Substitutions in a minibinder against a KTSC domain-containing protein

The target was a KTSC domain-containing protein from Aequorivita.

Target sequence: MIFKTTLALFSVFIISCGPMQNQPAGNENNSSEMEAKKMIAEGYLAGKIIYSNLKDDCEYTIQLESGERGIYYVDPVNLKEKFKQENQAVWVKYNGLRQMNRCNKAIPVEVTSIVNRTE

Starting binder sequence: SEEENEAFREFLRGVLEEIKEIMVYLLENGLYDELERFIQMIDGQIGQTVSQAENNPAVSLKAFTRLIEFKNDYERLAEEIRALA

In silico complex, binder last:
Amino acid sequence: MIFKTTLALFSVFIISCGPMQNQPAGNENNSSEMEAKKMIAEGYLAGKIIYSNLKDDCEYTIQLESGERGIYYVDPVNLKEKFKQENQAVWVKYNGLRQMNRCNKAIPVEVTSIVNRTE
Amino acid sequence: SEEENEAFREFLRGVLEEIKEIMVYLLENGLYDELERFIQMIDGQIGQTVSQAENNPAVSLKAFTRLIEFKNDYERLAEEIRALA
């Protein structure tokens, strides 16, 4: 009984937010946000390239955010030169690697897909 | 707002816990057909919600991100539960 009510509220909550918000064509913020939603739905993570010249740090890491972890960093061992630009926004997919960390702040990952992200 | 997004994330976490409690109840009582039907119902509801939220400008990008994280967490939970059945 209580469970059915909770699930019904979940469905109604999402549906109730939706049907009336038809915005005019040409709103660039809405178009950009819709494109971002497609990237997220396809499994991309929004990230930013971070540069460091500190000893015992990785020169380039990717800053990410999740609801569970908050802000965290990964070390992209195969990052292509074109993405080695400080503060570059990216959409990224990666797999964790079973190897020793190359720096203390970030776990090593293999990038499987990476593209520029428009902010 | 950040407060609204945190409240939404906490709401989704609560929904996931309720789903887990039901899956565990069905699993522990050997109600495997009922468990499979429940999982299929939840799969469908999440899919419909994601589709509607993707196309809805009133749903912010940040809220949509939390919804996708929830979907992924549910899928991992359902996989684990099915492996025990």
């Amino acid at each position: 009984m209580i469970f059915k009510t909770t699930l019904a509220l979940f469905s109604v909550f999402i549906i109730s937010c939706g049907p009336m918000q038809n915005q005019p064509a040409g709103n660039e913020n809405n178009s950009s946000e819709m494109e971002a939603k497609k990237m997220i739905a396809e499994g991309y993570l929004a990230g930013k390239i971070i540069y460091s010249n500190l000893k015992d740090d990785c020169e380039y890491t990717i800053q990410l955010e999740s609801g569970e972890r908050g802000i965290y960093y990964v070390d992209p061992v195969n990052l292509k030169e074109k993405f080695k630009q400080e503060n570059q926004a990216v959409w990224v997919k990666y797999n964790g690697l079973r190897q020793m960390n190359r720096c203390n702040k970030a776990i090593p990952v293999e990038v499987t897909s990476i593209v520029n992200r428009t902010e | 707002s950040e407060e609204e997004n945190e409240a939404f994330r906490e709401f989704l976490r609560g929904v996931l816990e309720e789903i887990k409690e039901i899956m565990v109840y069905l699993l522990e009582n050997g109600l495997y057909d009922e468990l499979e039907r429940f999982i299929q119902m939840i799969d469908g509801q999440i899919g419909q919600t994601v589709s509607q939220a993707e196309n809805n400008p009133a749903v912010s990008l940040k809220a949509f991100t939390r919804l996708i994280e929830f979907k992924n967490d549910y899928e991992r939970l359902a996989e684990e539960i099915r492996a025990l059945a």

All structures and outcomes described here were predicted by computation, and none was measured in an experiment.

1. Serine in place of the binder's Ala58 was predicted to leave binding about the same. In the starting design, which served as the first reference, this loop alanine rested against target Gln21. The more polar serine only grazed Gln21 and its neighbors, and the substitution was not kept.

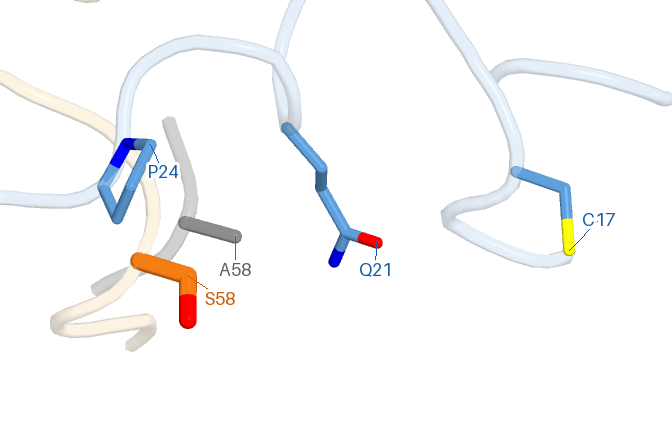
Serine (orange) in place of binder Ala58 (gray), with target Cys17, Gln21 and Pro24 in blue. Each close-up shows one of several predicted models, with close polar atoms joined by dashes; the text goes by what most predictions agree on, which may be fewer bonds.

2. Glutamine in place of Ile22 and leucine in place of Phe64 were computed to be strongly unfavorable. Ile22, in helix 1, had lain against target Phe3, while Phe64, in helix 3, had covered target Lys37, Ile40 and Ala41. The variant could not be placed reliably on the target and was dropped. A polar amide and a smaller side chain may each have weakened nonpolar packing, but their effects could not be separated.

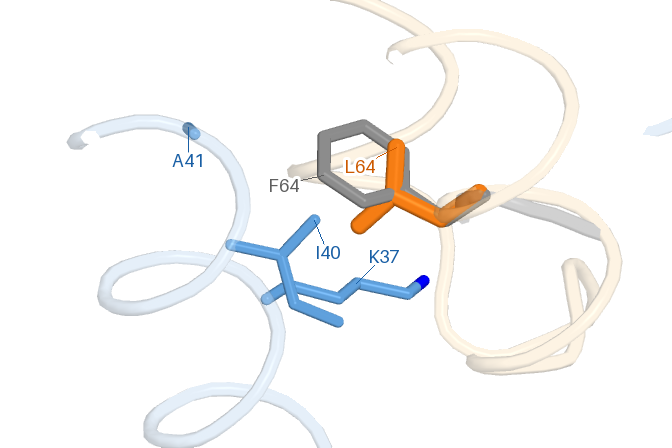
Leucine in place of Phe64, overlaid on the reference pose, with target Lys37, Ile40 and Ala41.

3. Tyrosine in place of Phe64, with methionine in place of Thr65, was expected to hurt binding. Tyr64 still met target Lys37 and Ile40 but lost Ala41, while Met65 settled against Ile40, which threonine had only brushed. The binder shifted, bringing its Glu54 onto target Ala41 and its Pro57 onto target Met34. However, Leu61 left target Ile40, Arg66 lost its salt bridge to target Glu65, and Glu69 lost its hydrogen bond to the backbone of target Gly67. The losses apparently outweighed the gains, and the reference stood.

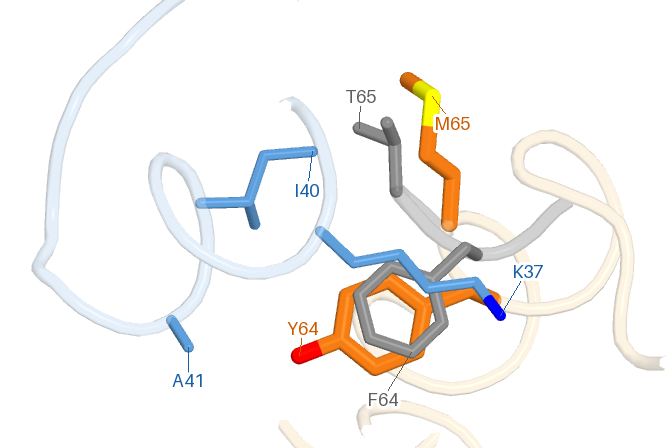
Tyrosine in place of Phe64 and methionine in place of Thr65, with target Lys37, Ile40 and Ala41.

4. Leucine in place of Gln45 and lysine in place of Gln52 made little predicted difference. In helix 2, Gln45 had lightly touched target Leu7 and Ser11, and Gln52 target Ile15. The pose moved and neither replacement found a lasting partner, suggesting that those light contacts mattered little. Both glutamines stayed.

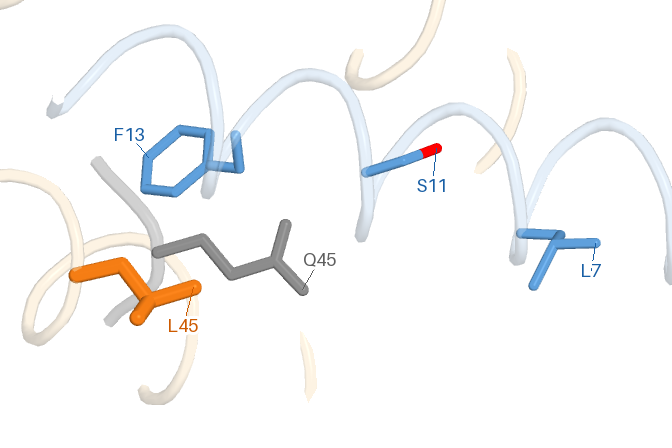
Leucine in place of Gln45, with target Leu7, Ser11 and Phe13.

5. Alanine in place of Thr49 was computed to be neutral. Although the binder moved, this helix 2 position still sat against target Ile14. The threonine hydroxyl therefore seemed dispensable for this nonpolar contact, but alanine was not adopted.

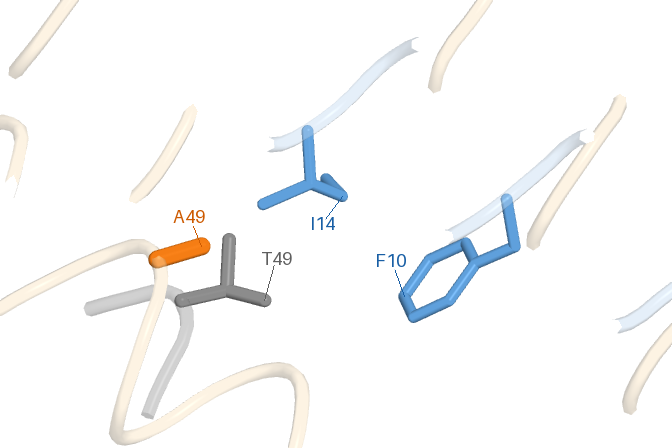
Alanine in place of Thr49, with target Phe10 and Ile14.

6. Asparagine in place of Glu54 was predicted to impair binding severely. The glutamate, near the end of helix 2, had only skimmed target Met34, Lys37, Lys38 and Ala41, yet the variant had no dependable bound arrangement and was discarded. Such faint contacts did not explain the result, although asparagine's low tendency to form helices may have contributed.

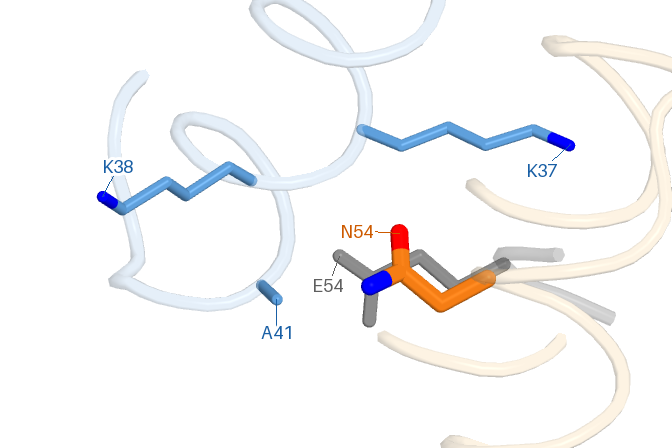
Asparagine in place of Glu54, with target Lys37, Lys38 and Ala41.

7. Valine in place of Ile68 was predicted to improve binding, and this variant became the reference. Both residues packed from helix 3 against target Ile40. Valine keeps isoleucine's branched, nonpolar character with one carbon fewer, so it may have fitted more comfortably, though the unchanged contact gave no direct explanation.

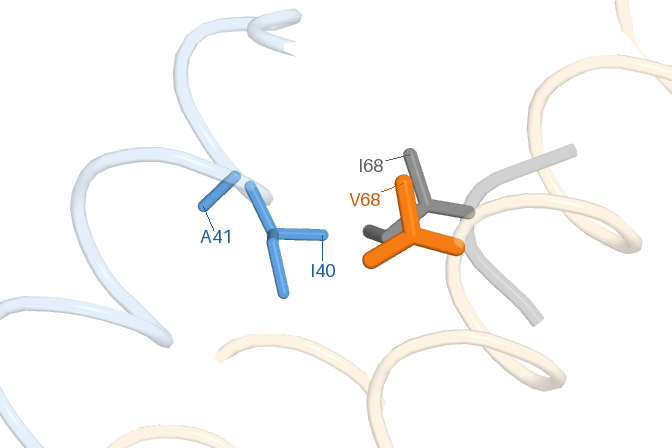
Valine in place of Ile68, with target Ile40 and Ala41.

8. Isoleucine in place of Phe8, lysine in place of Arg9, phenylalanine in place of Ile46 and arginine in place of Phe64 were together expected to hurt greatly. In helix 1 of the reference, Phe8 met target Met20, and Arg9 lay against target Gly67 and hydrogen-bonded to its backbone. Ile46 had no stable partner on the target. No trustworthy pose emerged, and the set was rejected. One plausible cause was the positive charge introduced at position 64, beside target Lys37.

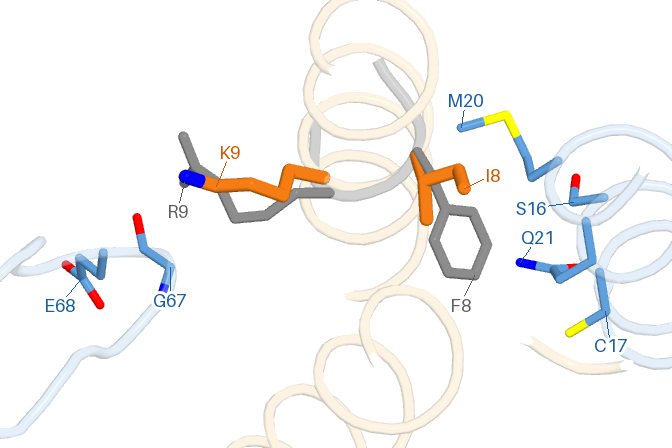
Isoleucine in place of Phe8 and lysine in place of Arg9, overlaid on the reference pose, with target residues including Met20 and Gly67.

9. Leucine in place of Ile19, valine in place of Gln48, phenylalanine in place of Gln52 and serine in place of Arg66 were computed to be unfavorable. The first three positions made no consistent target contact before or after. Arg66, in helix 3, had paired with target Glu65 and leaned on target Gly67, and the short, uncharged serine did neither. That loss was a likely contributor, though the binder also shifted and Phe8 left target Met20. The reference was retained.

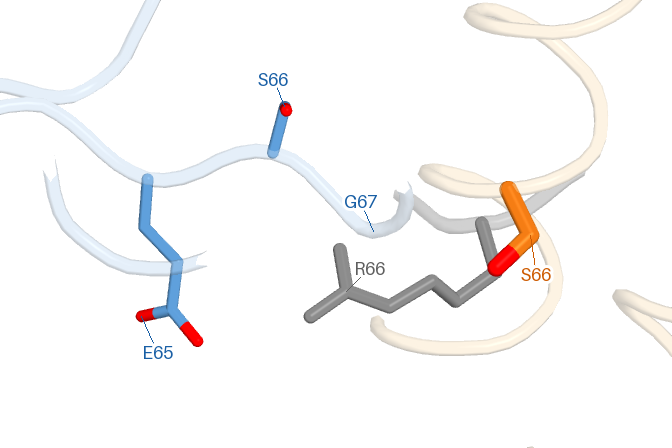
Serine in place of binder Arg66, with target Glu65, Ser66 and Gly67.

10. Tyrosine in place of Ile42, lysine in place of Val59, phenylalanine in place of Leu61 and glutamine in place of Phe64 were predicted to impair binding sharply. Ile42 had no persistent target contact, but the loop residue Val59 had a backbone hydrogen bond to target Lys37. Leu61 had one to target Glu33 and nestled among Glu33, Ala36, Lys37 and Ile40. With Phe64 also replaced, much of the surface facing this target helix changed at once, perhaps explaining why no reliable pose was found. Nothing was carried forward.

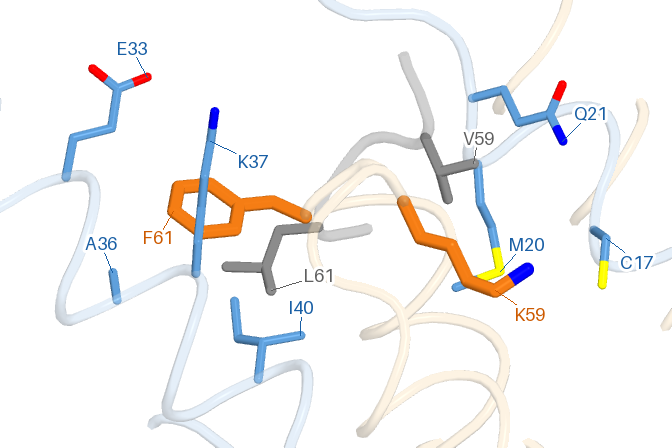
Phenylalanine in place of Leu61 and lysine in place of Val59, with target residues including Glu33, Ala36, Lys37 and Ile40.

11. Glycine in place of Glu18 and lysine in place of Arg66 were expected to hurt, and were not kept. Neither residue at position 18 engaged the target steadily. Lysine preserved the positive charge but lost arginine's contacts with target Glu65 and Gly67, and in the shifted pose binder Glu69 let go of target Ser66 and Gly67. Arginine's reach and broad charged tip may have mattered, although glycine could also have loosened helix 1.

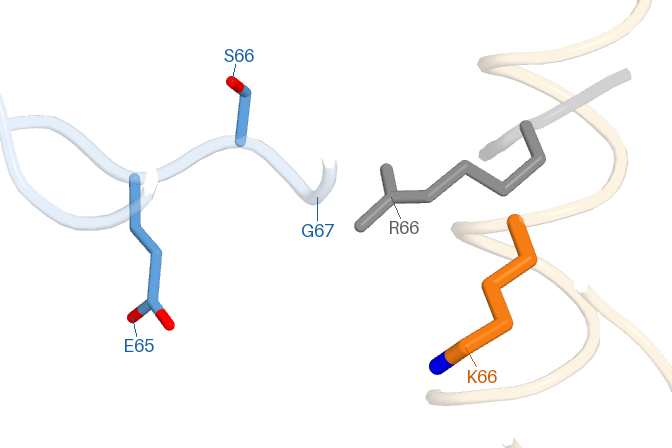
Lysine in place of binder Arg66, with target Glu65, Ser66 and Gly67.

12. Leucine in place of Ile22, phenylalanine in place of Gln52, histidine in place of Asn55 and valine in place of Pro57 left predicted binding essentially unchanged. As the binder moved, Leu22 gained contact with target Met1 and Ile2, Phe52 reached target Phe13, and Val57 sat more firmly on target Asn30. His55, like asparagine, merely brushed target Met34. The added packing brought no net benefit, and the reference stayed.

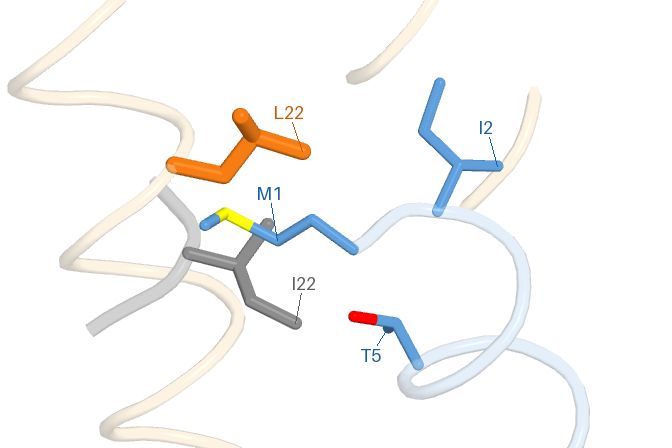
Leucine in place of Ile22, with target Met1, Ile2 and Thr5.

13. Lysine in place of Arg13, tyrosine in place of Leu26, glutamine in place of Ala63 and methionine in place of Asp73 were computed to be favorable, and all entered the reference. None of the old residues, in helices 1 and 3, had a lasting target contact. Of the new ones, only Met73 grazed the target, at Glu68, while binder Phe8 lost target Met20. Removing a negative charge near that glutamate may have helped, but the contacts did not account for the gain.

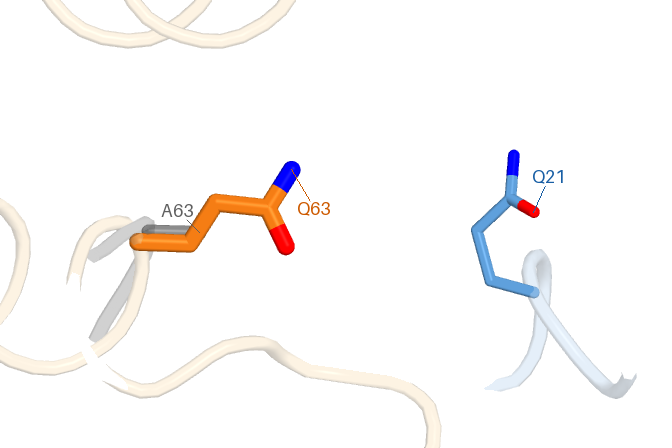
Glutamine in place of Ala63, with target Gln21.

14. Serine in place of Arg9, tyrosine in place of Phe11, alanine in place of Thr49 and phenylalanine in place of Glu54 were expected neither to help nor to hurt. Ser9 gave up arginine's hold on target Gly67, whereas Phe54 lay against target Met34, Lys37 and Lys38. Tyr11 and Ala49 preserved contacts with target Phe13 and Ile14, respectively, and binder Glu69 no longer sat near the like-charged target Glu65. Gains and losses may have cancelled, and the set was left behind.

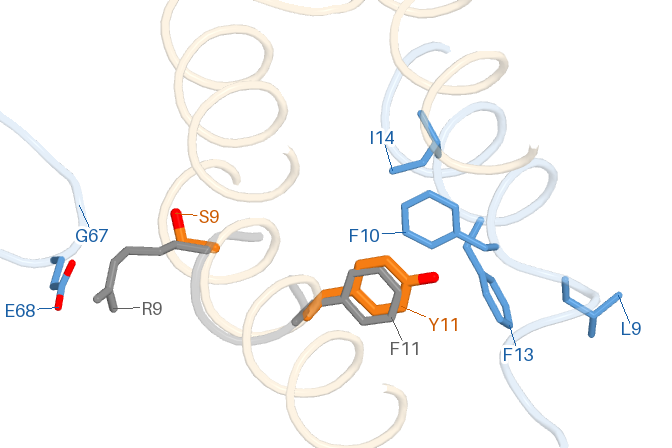
Tyrosine in place of Phe11 and serine in place of Arg9, with target residues including Phe13 and Gly67.

15. Aspartate in place of both Asn5 and Phe11 was expected to help, and the pair was carried forward. In helix 1, position 5 had no steady partner either way, while Asp11 lay against target Phe13 as phenylalanine had. A small charged residue is not an obvious match for an aromatic ring, so the contacts left this step unexplained. Acidic residues can stabilize the start of a helix, a possible role for Asp5, but neither substitution was tested alone.

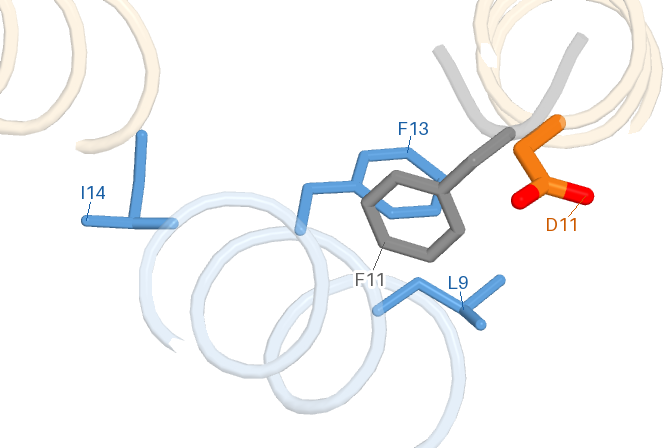
Aspartate in place of Phe11, with target Leu9, Phe13 and Ile14.

16. Tyrosine in place of Asp11, phenylalanine in place of Glu54, methionine in place of Gln63 and alanine in place of Glu79 were computed to be roughly neutral. Tyr11 traded target Phe13 for target Val12 and a hydrogen bond to the backbone of target Leu9. Phe54 again covered target Met34, Lys37 and Lys38, while Met63 and Ala79 held no contact. The pose shifted, bringing binder Ala58 onto target Met20 but separating Glu18, Ile22 and Thr49 from target Thr6, Phe3 and Ile14, respectively. This apparently even exchange was not adopted.

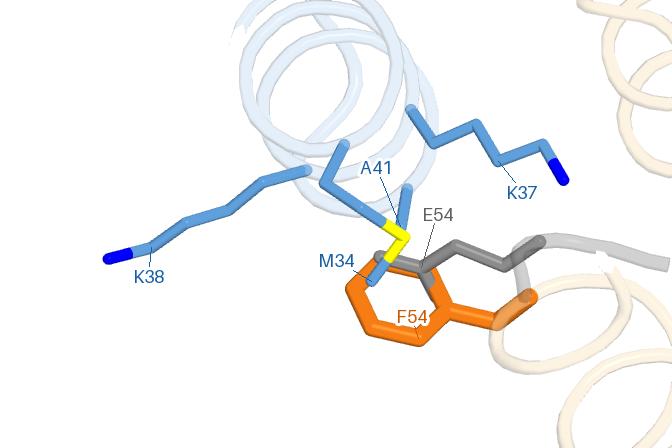
Phenylalanine in place of Glu54, with target Met34, Lys37, Lys38 and Ala41.

17. Valine in place of Phe8 and tyrosine in place of Leu61 were predicted to impair binding. The smaller valine scarcely reached target Phe13, where phenylalanine had rested. Tyr61 kept most of leucine's contacts but lost target Lys37. Elsewhere, binder Met73 settled onto target Glu68, and binder Glu69 was no longer close to target Glu65. The lost packing seemed to count for more, and the reference held.

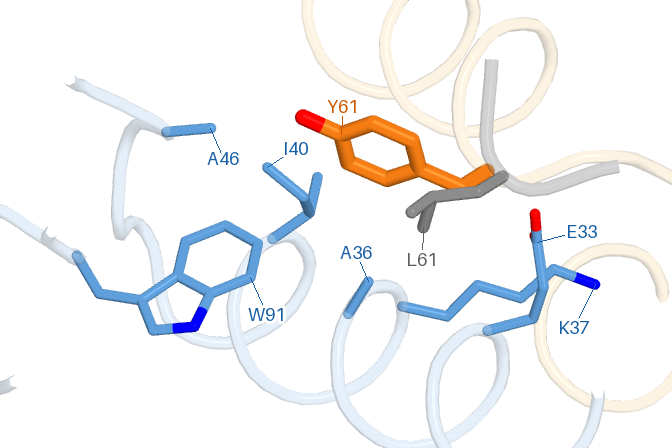
Tyrosine in place of Leu61, with target residues including Glu33, Ala36, Lys37 and Ile40.

18. Glutamine in place of Glu54 had little predicted effect and was not kept. Like glutamate, it only skimmed target Lys37, Lys38 and Ala41, now also brushing Met34. The binder shifted, with Phe8 and Asp11 leaving target Phe13 and Glu18 losing its hydrogen bond to target Thr6. Tolerance of glutamine suggested that loss of charge alone had not caused the asparagine result in step 6.

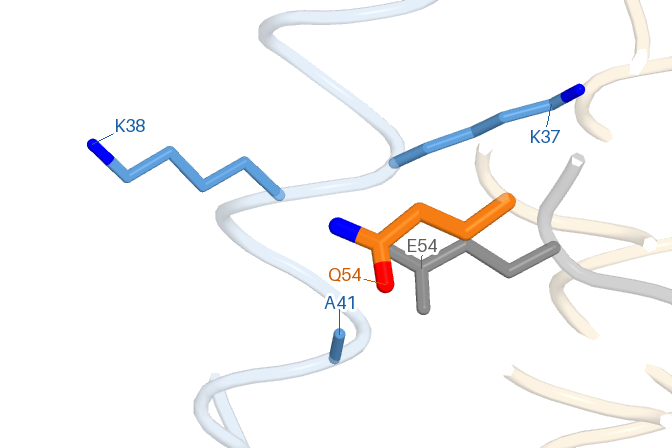
Glutamine in place of Glu54, with target Lys37, Lys38 and Ala41.

The best design overall was the reference from step 15, carrying Asp5, Asp11, Lys13, Tyr26, Gln63, Val68 and Met73. It was computed to be far more favorable than the start, with a confidently modelled interface.

Final binder sequence: SEEEDEAFREDLKGVLEEIKEIMVYYLENGLYDELERFIQMIDGQIGQTVSQAENNPAVSLKQFTRLVEFKNMYERLAEEIRALA

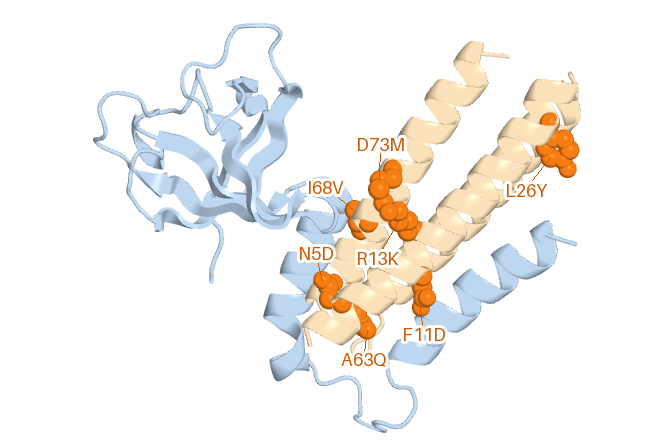
The final complex, with the target in pale blue, the binder in pale orange and side chains that differ from the start as orange spheres.

Against the target helix spanning Glu33 to Ala41, the predictions favored closely sized nonpolar side chains at binder Leu61, Phe64 and Val68, supported by backbone hydrogen bonds from Ala53, Asn56 and Val59 to target Lys37. Only Val68 had its benefit shown in isolation. At target Glu65 to Gly67, they favored arginine at binder position 66 for the salt bridge, with Arg9 and Glu69 bonding to the target backbone. The target's hydrophobic first helix was met mostly by nonpolar and aromatic binder residues: Phe8, Leu12 and Val15 at Phe13; Val15, Ile19 and Phe70 at Phe10; and Ile22, Tyr26 and Phe38 at Phe3.

The predictions argued against asparagine at binder position 54. They also disfavored every variant that replaced Leu61, Phe64 or Arg66, even with a similar residue, although each of those carried other substitutions too. Extra nonpolar contacts from binder positions 52, 54 and 57 brought no net predicted gain in the combinations tried.